# Trying substitutions in a minibinder against MmsB

A phenylalanine stands out from a helix near the start of the target, a putative ubiquitin conjugating enzyme (MmsB) from Dikarya. Around it lie leucines, glutamates and a loop bearing two methionines. An 81-residue helical minibinder faces this surface.

Target sequence: MAAKIPRNFRLLEELEKGEKGLGAEACSYGLADGEDMMMSNWNGTILGPPHSVHENRIYSVQIHCGPDYPDNPPTIQFISRVNIPCVDQKTGKVDPAKLPCLAQWKREYTMETILLEIRRYMALPQHKKLPQPPEGTNF

Starting binder sequence: SNSEEEEEEKEEKIEELKEKLRELIHEFYEKGPDSPEFHKILEKIFILLMRIHNRGEDESLEEFIKELQEALKELEKILNQ

Co-folded model of the target and the binder:
């Protein structure tokens, strides 16, 4: 069996990709502390999808990659207020059971995978018209 | 200016060397026998890549290029054993 690439190199690959620009340019992420060699804490942004109440809003999230990442998924917490069912309205935490890539996590998924899936989740017919908190408010 | 063009060429060289290094590390992990020697070199490479990522504007790109070239040579040597 081939050895798995270590967590630190996997996170470094994601770091470099995030700086070069993610595919759809609808999301971005980077290290919260550039000197943290463990690369555990990340800041992310999500541009609200068009044709939704989220349109043109920029959402800030925190991403925590634990010591077992990527064998286990990271945790995600919104800083910007958002009213979607997968986000706890008291804390901003994303419920992993309600987001497919987190509920059925695979080692090959990335922080980009998660951010893009959250954006698609915002655009679902049952979510895209939900009343939203005022723009610019935080949890 | 020629000085700005030279700095751009060095930054492009750094990115080229980083890509080659990543490709070799992935290949090594696919083939993969695990050894202390390999892990020591990987730790050195990881630290170097983080230093490059966190570099200040005053730091020498030429020195980073030399360090990347040395890291590539060292890793290629292990792969050919």
């Amino acid at each position: 069996m081939a050895a798995k690439i270590p967590r630190n190199f996997r996170l470094l690959e994601e770091l470099e990709k995030g700086e070069k620009g993610l595919g759809a340019e609808a999301c971005s992420y980077g290290l919260a502390d550039g000197e943290d060699m463990m690369m555990s804490n990340w800041n992310g942004t999500i541009l609200g999808p068009p044709h939704s109440v989220h349109e043109n809003r920029i959402y800030s999230v925190q991403i925590h990659c634990g010591p077992d990442y990527p064998d286990n998924p990271p945790t995600i917490q919104f800083i910007s207020r958002v009213n979607i069912p997968c986000v706890d309205q008291k804390t901003g935490k994303v419920d992993p059971a309600k987001l497919p890539c987190l509920a059925q996590w695979k080692r090959e998924y990335t922080m980009e995978t998660i951010l893009l899936e959250i954006r698609r989740y915002m655009a679902l017919p049952q979510h895209k018209k939900l009343p939203q908190p005022p723009e610019g408010t935080n949890f | 200016s020629n000085s700005e063009e030279e700095e751009e060429e060095k930054e492009e060289k750094i990115e080229e060397l980083k890509e080659k290094l990543r490709e070799l590390i992935h290949e090594f992990y696919e083939k993969g026998p695990d050894s202390p020697e390999f892990h020591k070199i990987l730790e050195k490479i990881f630290i170097l890549l983080m230093r490059i990522h966190n570099r200040g504007e005053d730091e020498s790109l030429e020195e980073f290029i030399k360090e990347l070239q040395e890291a590539l040579k060292e890793l290629e040597k292990i792969l050919n054993q």

All structures and binding effects here are computed predictions, not measurements. Each trial makes substitutions in the incumbent, the best design so far, and is compared with it.

## Trial 1: Glu30 to Ala, Phe46 to Ile

Binder Glu30, in helix 1, grazes the target's Ala2. Phe46, in helix 2, rests against the target's Asn8, Phe9, Leu12, Met37 and Met39. Changing them to Ala and Ile is computed to be negative for binding.

Ile46 keeps only Asn8 and Phe9, and Ala30 has no lasting contact. Binder Leu42 and Ile45 also lose the target's Phe9, and His26 loses its hydrogen bond to the target's Glu13. A short, branched side chain probably cannot span the patch that the ring covers.

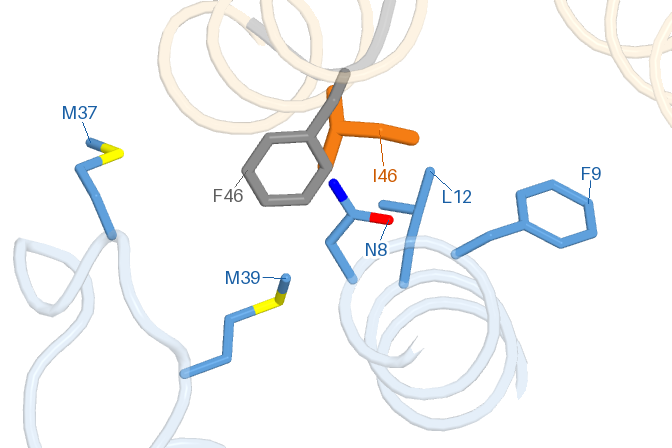
Phe46 to Ile beside target Asn8, Phe9, Leu12, Met37 and Met39, with the old side chain gray, the new one orange and target residues blue. The close-ups each come from a single predicted structure, whose polar contacts are dashed; the text follows the consensus of the predictions, so the two can differ.

## Trial 2: Glu19 to Asp, Phe46 to Leu

Binder Glu19, in helix 1, only brushes the target's Lys20, while Phe46 covers the patch just described. With Asp and Leu in their places, predicted affinity is reduced.

Asp19 forms a salt bridge with Lys20, but Leu46 reaches only the target's Asn8 and Leu12. The lost packing may outweigh the new charge pair.

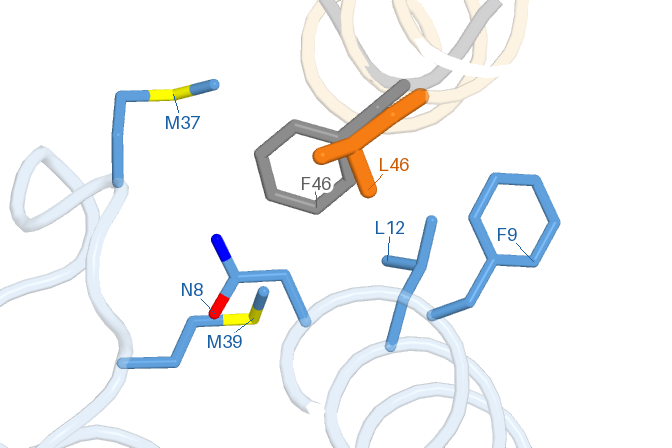
Phe46 to Leu, with target Asn8, Phe9, Leu12, Met37 and Met39.

## Trial 3: Gly32 to Phe, Asn54 to Tyr

Binder Gly32 sits in a loop without steady target contact, and Asn54, in helix 2, hydrogen-bonds to the backbone of the target's Gly34. The variant with Phe and Tyr here is predicted to bind far more weakly than the incumbent.

It has no reliable bound structure, so contacts cannot explain the result. The loop may need glycine's flexibility, or tyrosine may be too bulky beside Gly34.

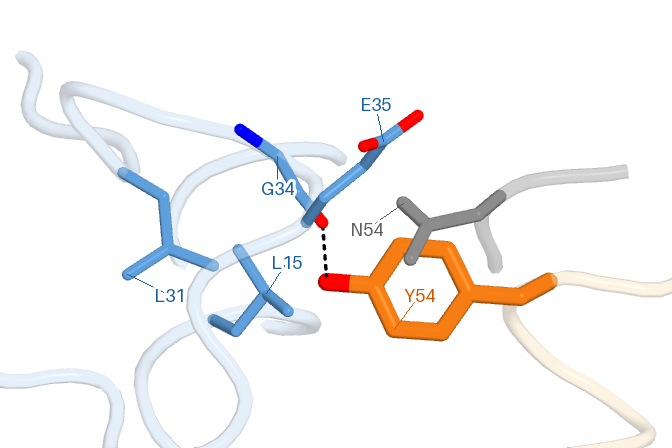
Asn54 to Tyr, with target Leu15, Leu31, Gly34 and Glu35.

## Trial 4: Tyr29 to Phe, Leu42 to Asn

Binder Tyr29, in helix 1, lies along the target's Ala3, Lys4, Ile5 and Pro6, with a backbone-to-backbone hydrogen bond to Ala3. Leu42, in helix 2, touches the target's Phe9. With Phe29 and Asn42, predicted affinity decreases sharply.

The variant cannot be placed on the target with confidence. A polar amide is a poor partner for Phe9, though the missing tyrosine hydroxyl could also matter.

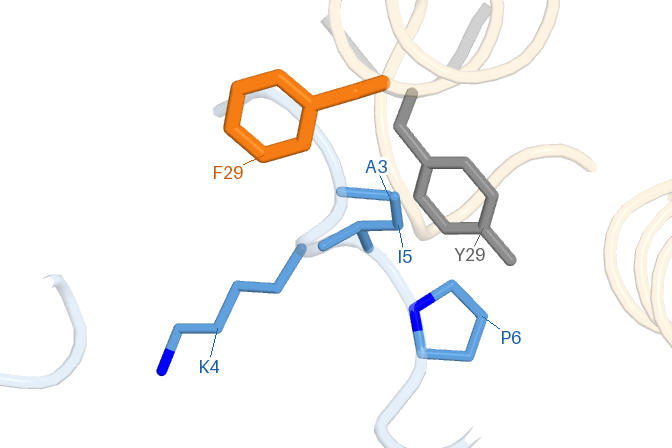
Tyr29 to Phe, with the variant laid onto the earlier design's pose beside target Ala3, Lys4, Ile5 and Pro6.

## Trial 5: Arg22 to Phe, Glu30 to Ala

Binder Arg22, in helix 1, leans on the target's Glu16, and Glu30 grazes its Ala2. Substituting Phe and Ala is computed to be positive for binding, and this variant becomes the incumbent.

Phe22 spreads across the target's Leu12, Glu13 and Glu16, and binder Lys18 now packs against Glu16 too. Ala30 merely skims the target's first residues. The ring is the likelier contributor, since even glutamates offer nonpolar carbons to lie against, but it is not tested alone.

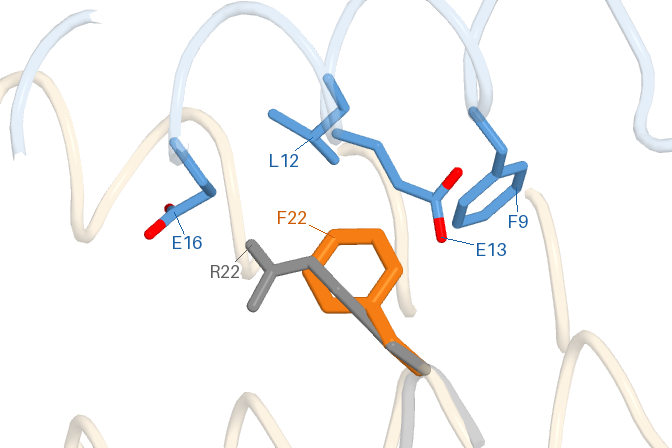
Arg22 to Phe, with target Phe9, Leu12, Glu13 and Glu16.

## Trial 6: Phe46 to His, His53 to Phe

Binder Phe46 bridges the target's helix and methionine loop. His53, further along helix 2, touches the target's Leu15 and Glu19 and hydrogen-bonds to the latter. After the two rings trade places, predicted affinity is essentially unchanged, and the incumbent stays.

His46 gives up the target's Phe9 but hydrogen-bonds to Asn8 and the Met37 backbone. Phe53 loses its hydrogen bond and gains the target's Leu31. These gains and losses may cancel.

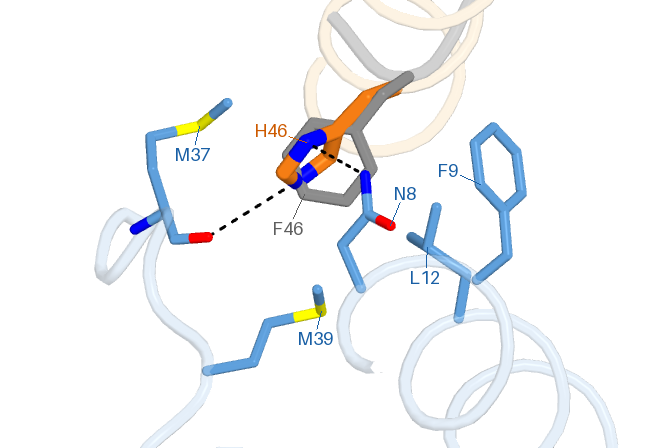
Phe46 to His, with target Asn8, Phe9, Leu12, Met37 and Met39.

## Trial 7: Tyr29 to Phe, Leu42 to Tyr, Met50 to Asp, Asn54 to Gly

In the incumbent, Tyr29 contacts the target's Lys4, Ile5 and Pro6, and Leu42 its Phe9. Met50, in helix 2, meets the target's Met37 and Met39, and Asn54 holds its Gly34. With all four replaced, the variant is predicted to bind much more weakly.

No trustworthy complex emerges. Putting a charge against the methionines is plausibly costly, but any of these substitutions could be responsible.

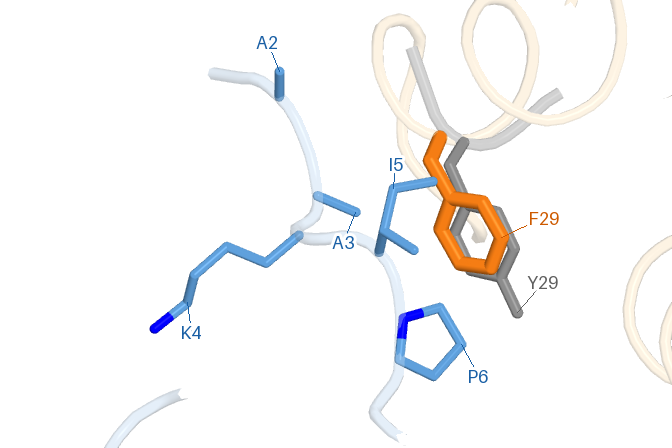
Tyr29 to Phe, with target Ala2, Ala3, Lys4, Ile5 and Pro6.

## Trial 8: Ile41 to Val, Phe46 to His

Binder Ile41, in helix 2, has no steady target contact, while Phe46 still covers the patch from the target's Asn8 to its methionines. With Val41 and His46, predicted affinity increases, and both are carried forward.

Val41 also stays off the target. His46 packs against Asn8, Leu12, Met37 and Met39 and again hydrogen-bonds to Asn8 and the Met37 backbone. A flat ring with polar nitrogens seems suited to this partly polar patch. Yet His46 brought no net gain in trial 6, so its accompanying substitution appears to matter.

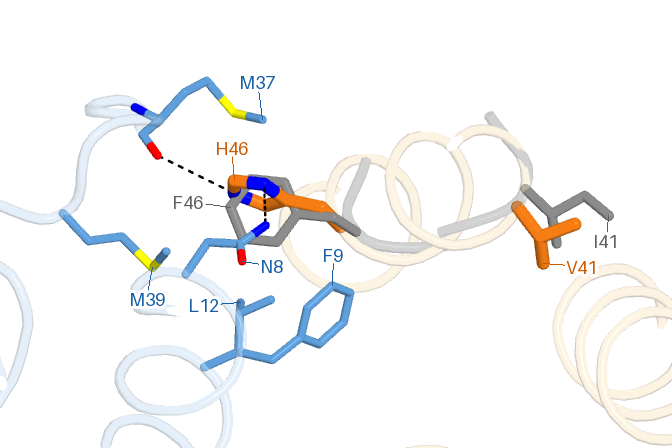
Phe46 to His and Ile41 to Val, with target Asn8, Phe9, Leu12, Met37 and Met39.

## Trial 9: Lys18 to Arg, His46 to Ile

Binder Lys18, in helix 1, packs against the target's Glu16 and forms a salt bridge with it. His46 bonds to the target's Asn8 and Met37. Substituting Arg and Ile is computed to be strongly negative for binding.

Arg18 hardly reaches Glu16, and Ile46 retains only Asn8, without hydrogen bonds. Binder Glu15 loses its salt bridge to the target's Lys20, and Phe22 slips off the target's Glu13. Weakening both helices' contacts together may explain the large drop.

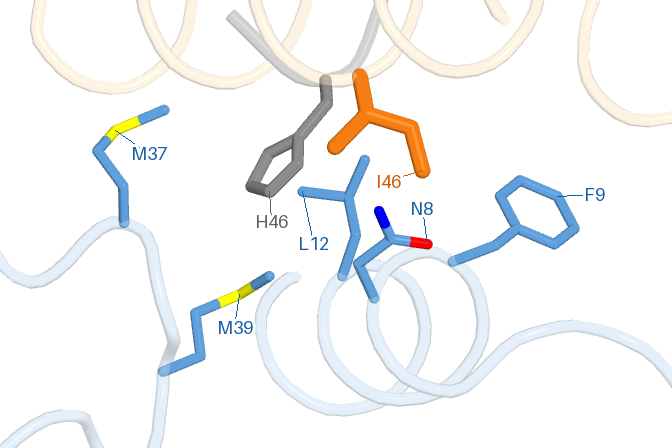
His46 to Ile, with target Asn8, Phe9, Leu12, Met37 and Met39.

## Trial 10: Ile25 to Val, Pro33 to Leu, His53 to Phe, Glu63 to Ala

Binder Ile25, in helix 1, touches the target's Phe9, and His53 meets its Leu15 and Glu19. Pro33, in a loop, and Glu63, in helix 3, make no steady contact. After these four substitutions, predicted affinity is improved, and all enter the incumbent.

Val25 keeps Phe9, while Phe53 extends to the target's Leu31 and Gly34. Binder Phe22 gains Phe9, and binder Glu19 pairs with the target's Lys20. Leu33 and Ala63 stay clear. Broader nonpolar packing may help, but Phe53 was also in the flat trial 6 and cannot take sole credit.

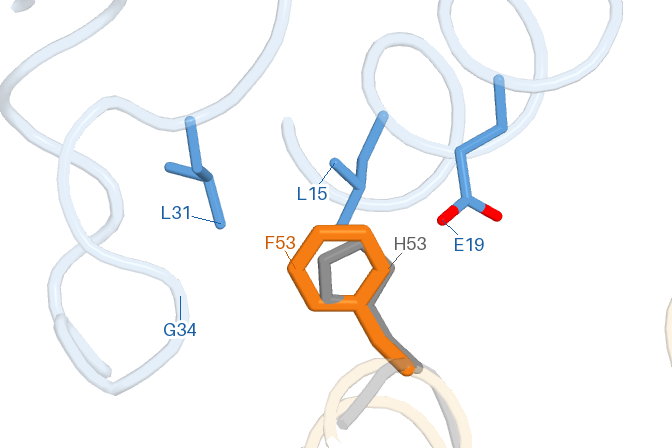
His53 to Phe, with target Leu15, Glu19, Leu31 and Gly34.

## Trial 11: Glu15 to Asp, Ile47 to Arg

Binder Glu15, in helix 1, sits near the like charge of the target's Glu16. Ile47, in helix 2, brushes the target's Met37. With Asp and Arg, the variant is predicted to bind about as well as the incumbent, which stays.

Asp15 leaves the like charges close together, and Arg47 remains marginal, which may be why little changes. Binder Glu19 loses its salt bridge at no evident cost.

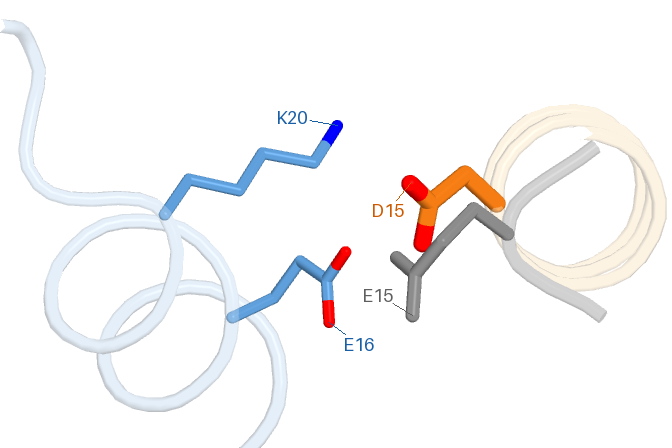
Glu15 to Asp, with target Glu16 and Lys20.

## Trial 12: Gln69 to Glu, Lys73 to Glu

Binder Gln69 and Lys73 lie in helix 3, without steady target contact. When both become Glu, predicted affinity is roughly maintained, and the incumbent stands.

Neither glutamate engages the target, so the added negative charge is probably too distant to matter.

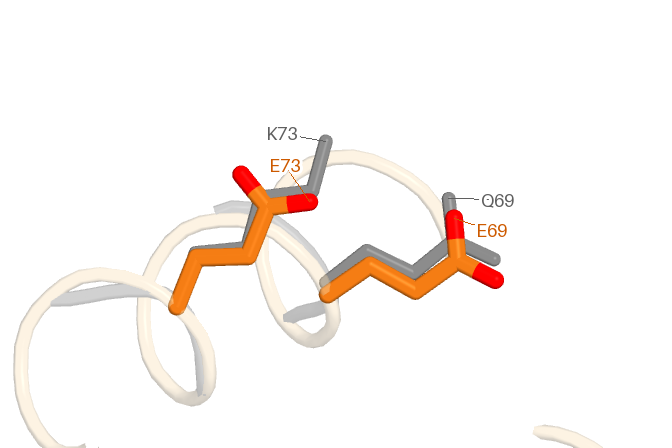
Gln69 to Glu and Lys73 to Glu, with no target residue close enough to draw.

## Trial 13: Ile47 to Arg, Leu49 to Met

Binder Ile47 skims the target's Met37, and Leu49, also in helix 2, rests on its Leu12. Substituting Arg and Met is computed to be about flat for binding, so neither is kept.

Arg47 again only grazes Met37. Met49 preserves the Leu12 contact, although binder Met50 loses its own. One nonpolar side chain apparently stands in for another.

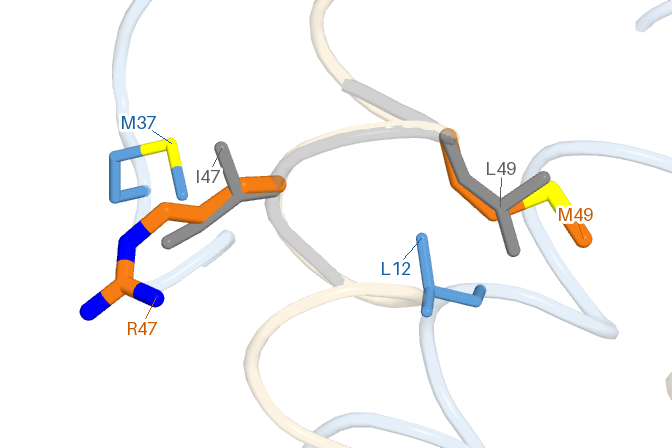
Leu49 to Met and Ile47 to Arg, with target Leu12 and Met37.

## Trial 14: Val25 to Ser, His26 to Leu, His46 to Phe, Phe53 to Ser

Binder Val25 touches the target's Phe9, and His26 packs against its Ile5 and Glu13, hydrogen-bonding to Glu13. His46 holds the target's Asn8 and methionine loop, and Phe53 covers the area around its Leu15. After all four change, predicted affinity is greatly reduced.

No dependable bound structure results. Phe46 served in earlier incumbents, so suspicion falls more on the small, polar serines and on Leu26, whose side chain cannot hydrogen-bond.

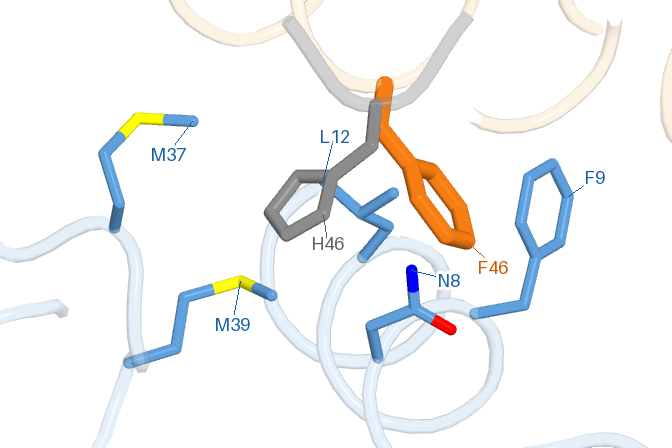
His46 to Phe, with the variant laid onto the earlier design's pose beside target Asn8, Phe9, Leu12, Met37 and Met39.

## Trial 15: Val25 to Leu, Leu42 to Asp, His46 to Leu, Phe53 to Leu

Binder Val25 and Leu42 both touch the target's Phe9. His46 bonds to its Asn8 and Met37, and Phe53 reaches from its Leu15 to its Gly34. The variant with Asp42 and three new leucines is predicted to bind far more weakly.

Leu25 and Asp42 still meet Phe9, but that puts a charge against a nonpolar ring. Leu46 keeps only Leu12 and Met37, without hydrogen bonds. Leu53 gains the target's Glu16 but loses Leu31 and Gly34, and binder Tyr29 releases the target's Ala3. Several losses probably add up.

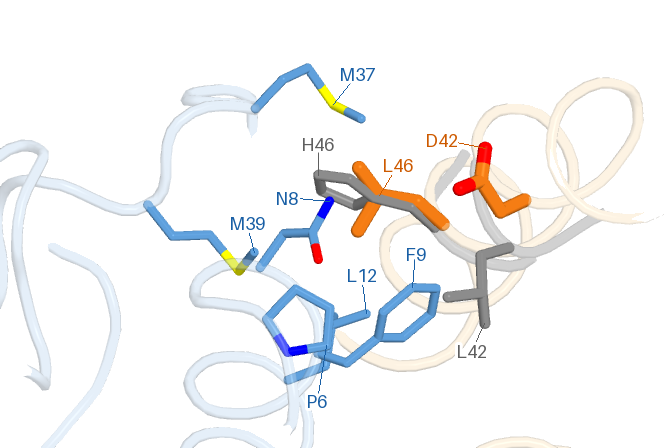
His46 to Leu and Leu42 to Asp, with target Pro6, Asn8, Phe9, Leu12, Met37 and Met39.

## Trial 16: Val25 to Tyr, His26 to Arg, Tyr29 to Val, His46 to Lys

Binder Val25 meets the target's Phe9, His26 its Ile5 and Glu13, Tyr29 its Ala3 through Pro6, and His46 its Asn8, Leu12 and methionines. With these four substitutions, predicted affinity decreases steeply.

Tyr25 adds the target's Leu12, Arg26 forms a salt bridge with Glu13, and Lys46 keeps the Met37 backbone bond while losing the bond to Asn8. However, Val29 retains only Pro6, and binder Leu42 and Ile45 leave Phe9. The new contacts apparently cannot repay the lost packing.

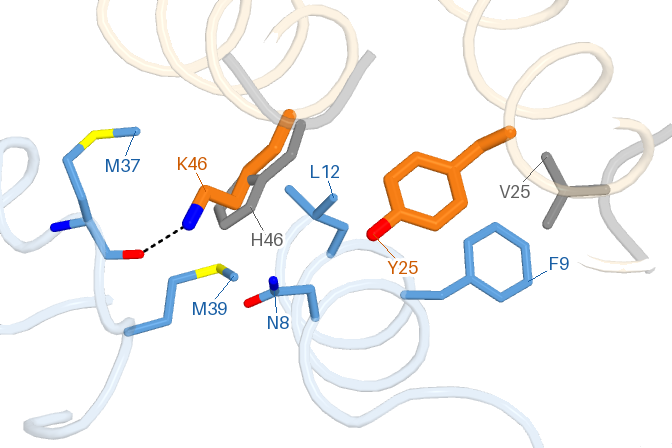
His46 to Lys and Val25 to Tyr, with target Asn8, Phe9, Leu12, Met37 and Met39.

## Trial 17: Glu7 to Arg, His39 to Asn

Binder Glu7, in helix 1, and His39, in helix 2, have no steady target contact. Substituting Arg and Asn is computed to be about neutral for binding, and the incumbent remains.

Neither new residue engages the target, which likely explains the indifference.

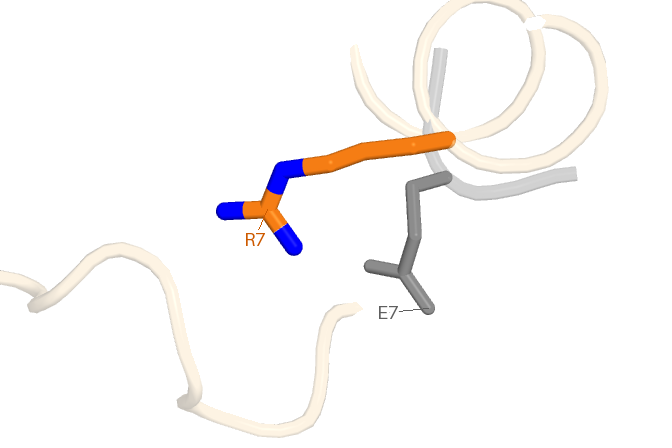
Glu7 to Arg and His39 to Asn, with no target residue close enough to draw.

## The resulting design

The best design is the variant from trial 10. It carries Arg22 to Phe, Ile25 to Val, Glu30 to Ala, Pro33 to Leu, Ile41 to Val, Phe46 to His, His53 to Phe and Glu63 to Ala. It is predicted to bind far better than the starting design, through a confidently modelled interface.

Final binder sequence: SNSEEEEEEKEEKIEELKEKLFELVHEFYAKGLDSPEFHKVLEKIHILLMRIFNRGEDESLEAFIKELQEALKELEKILNQ

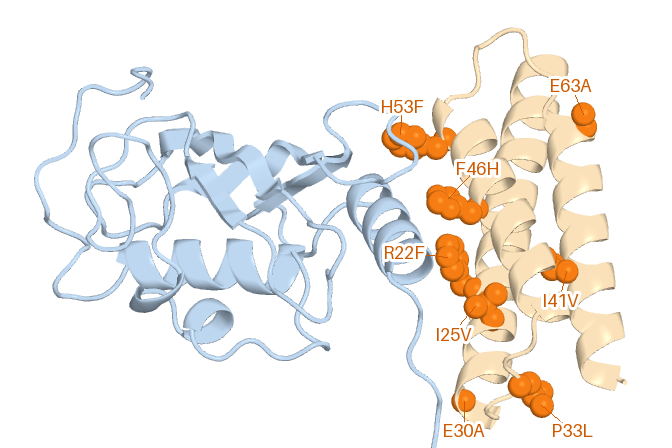
The whole final complex, with the target pale blue, the binder pale orange and side chains that differ from the start as orange spheres.

## What this target wants from a binder

The predictions favor nonpolar packing around the target's Phe9 and Leu12, supplied by binder Phe22, Val25, Leu42, Ile45, Leu49 and Met50. They favor a flat ring at binder position 46, where histidine both covers the target's methionines and hydrogen-bonds to its Asn8 and Met37 backbone. Rings also suit the two ends of the site, with Tyr29 along the target's Ala3 to Pro6 and Phe53 over its Leu15 and Leu31.

Polar contacts complete the modelled interface: binder Lys18 with target Glu16, binder Glu19 with target Lys20, binder His26 with target Glu13, and binder Asn54 with the target's Gly34 backbone. The substitutions tried at binder positions 7, 15, 39, 47, 69 and 73 make little predicted difference.

Because substitutions always came in groups, the warnings are inferences. The predictions disfavor Ile, Leu or Lys at position 46, polar or charged replacements for Leu42 and Met50, and replacing His26, Tyr29 or Asn54. They also suggest that a new salt bridge is a poor trade for broad, close packing.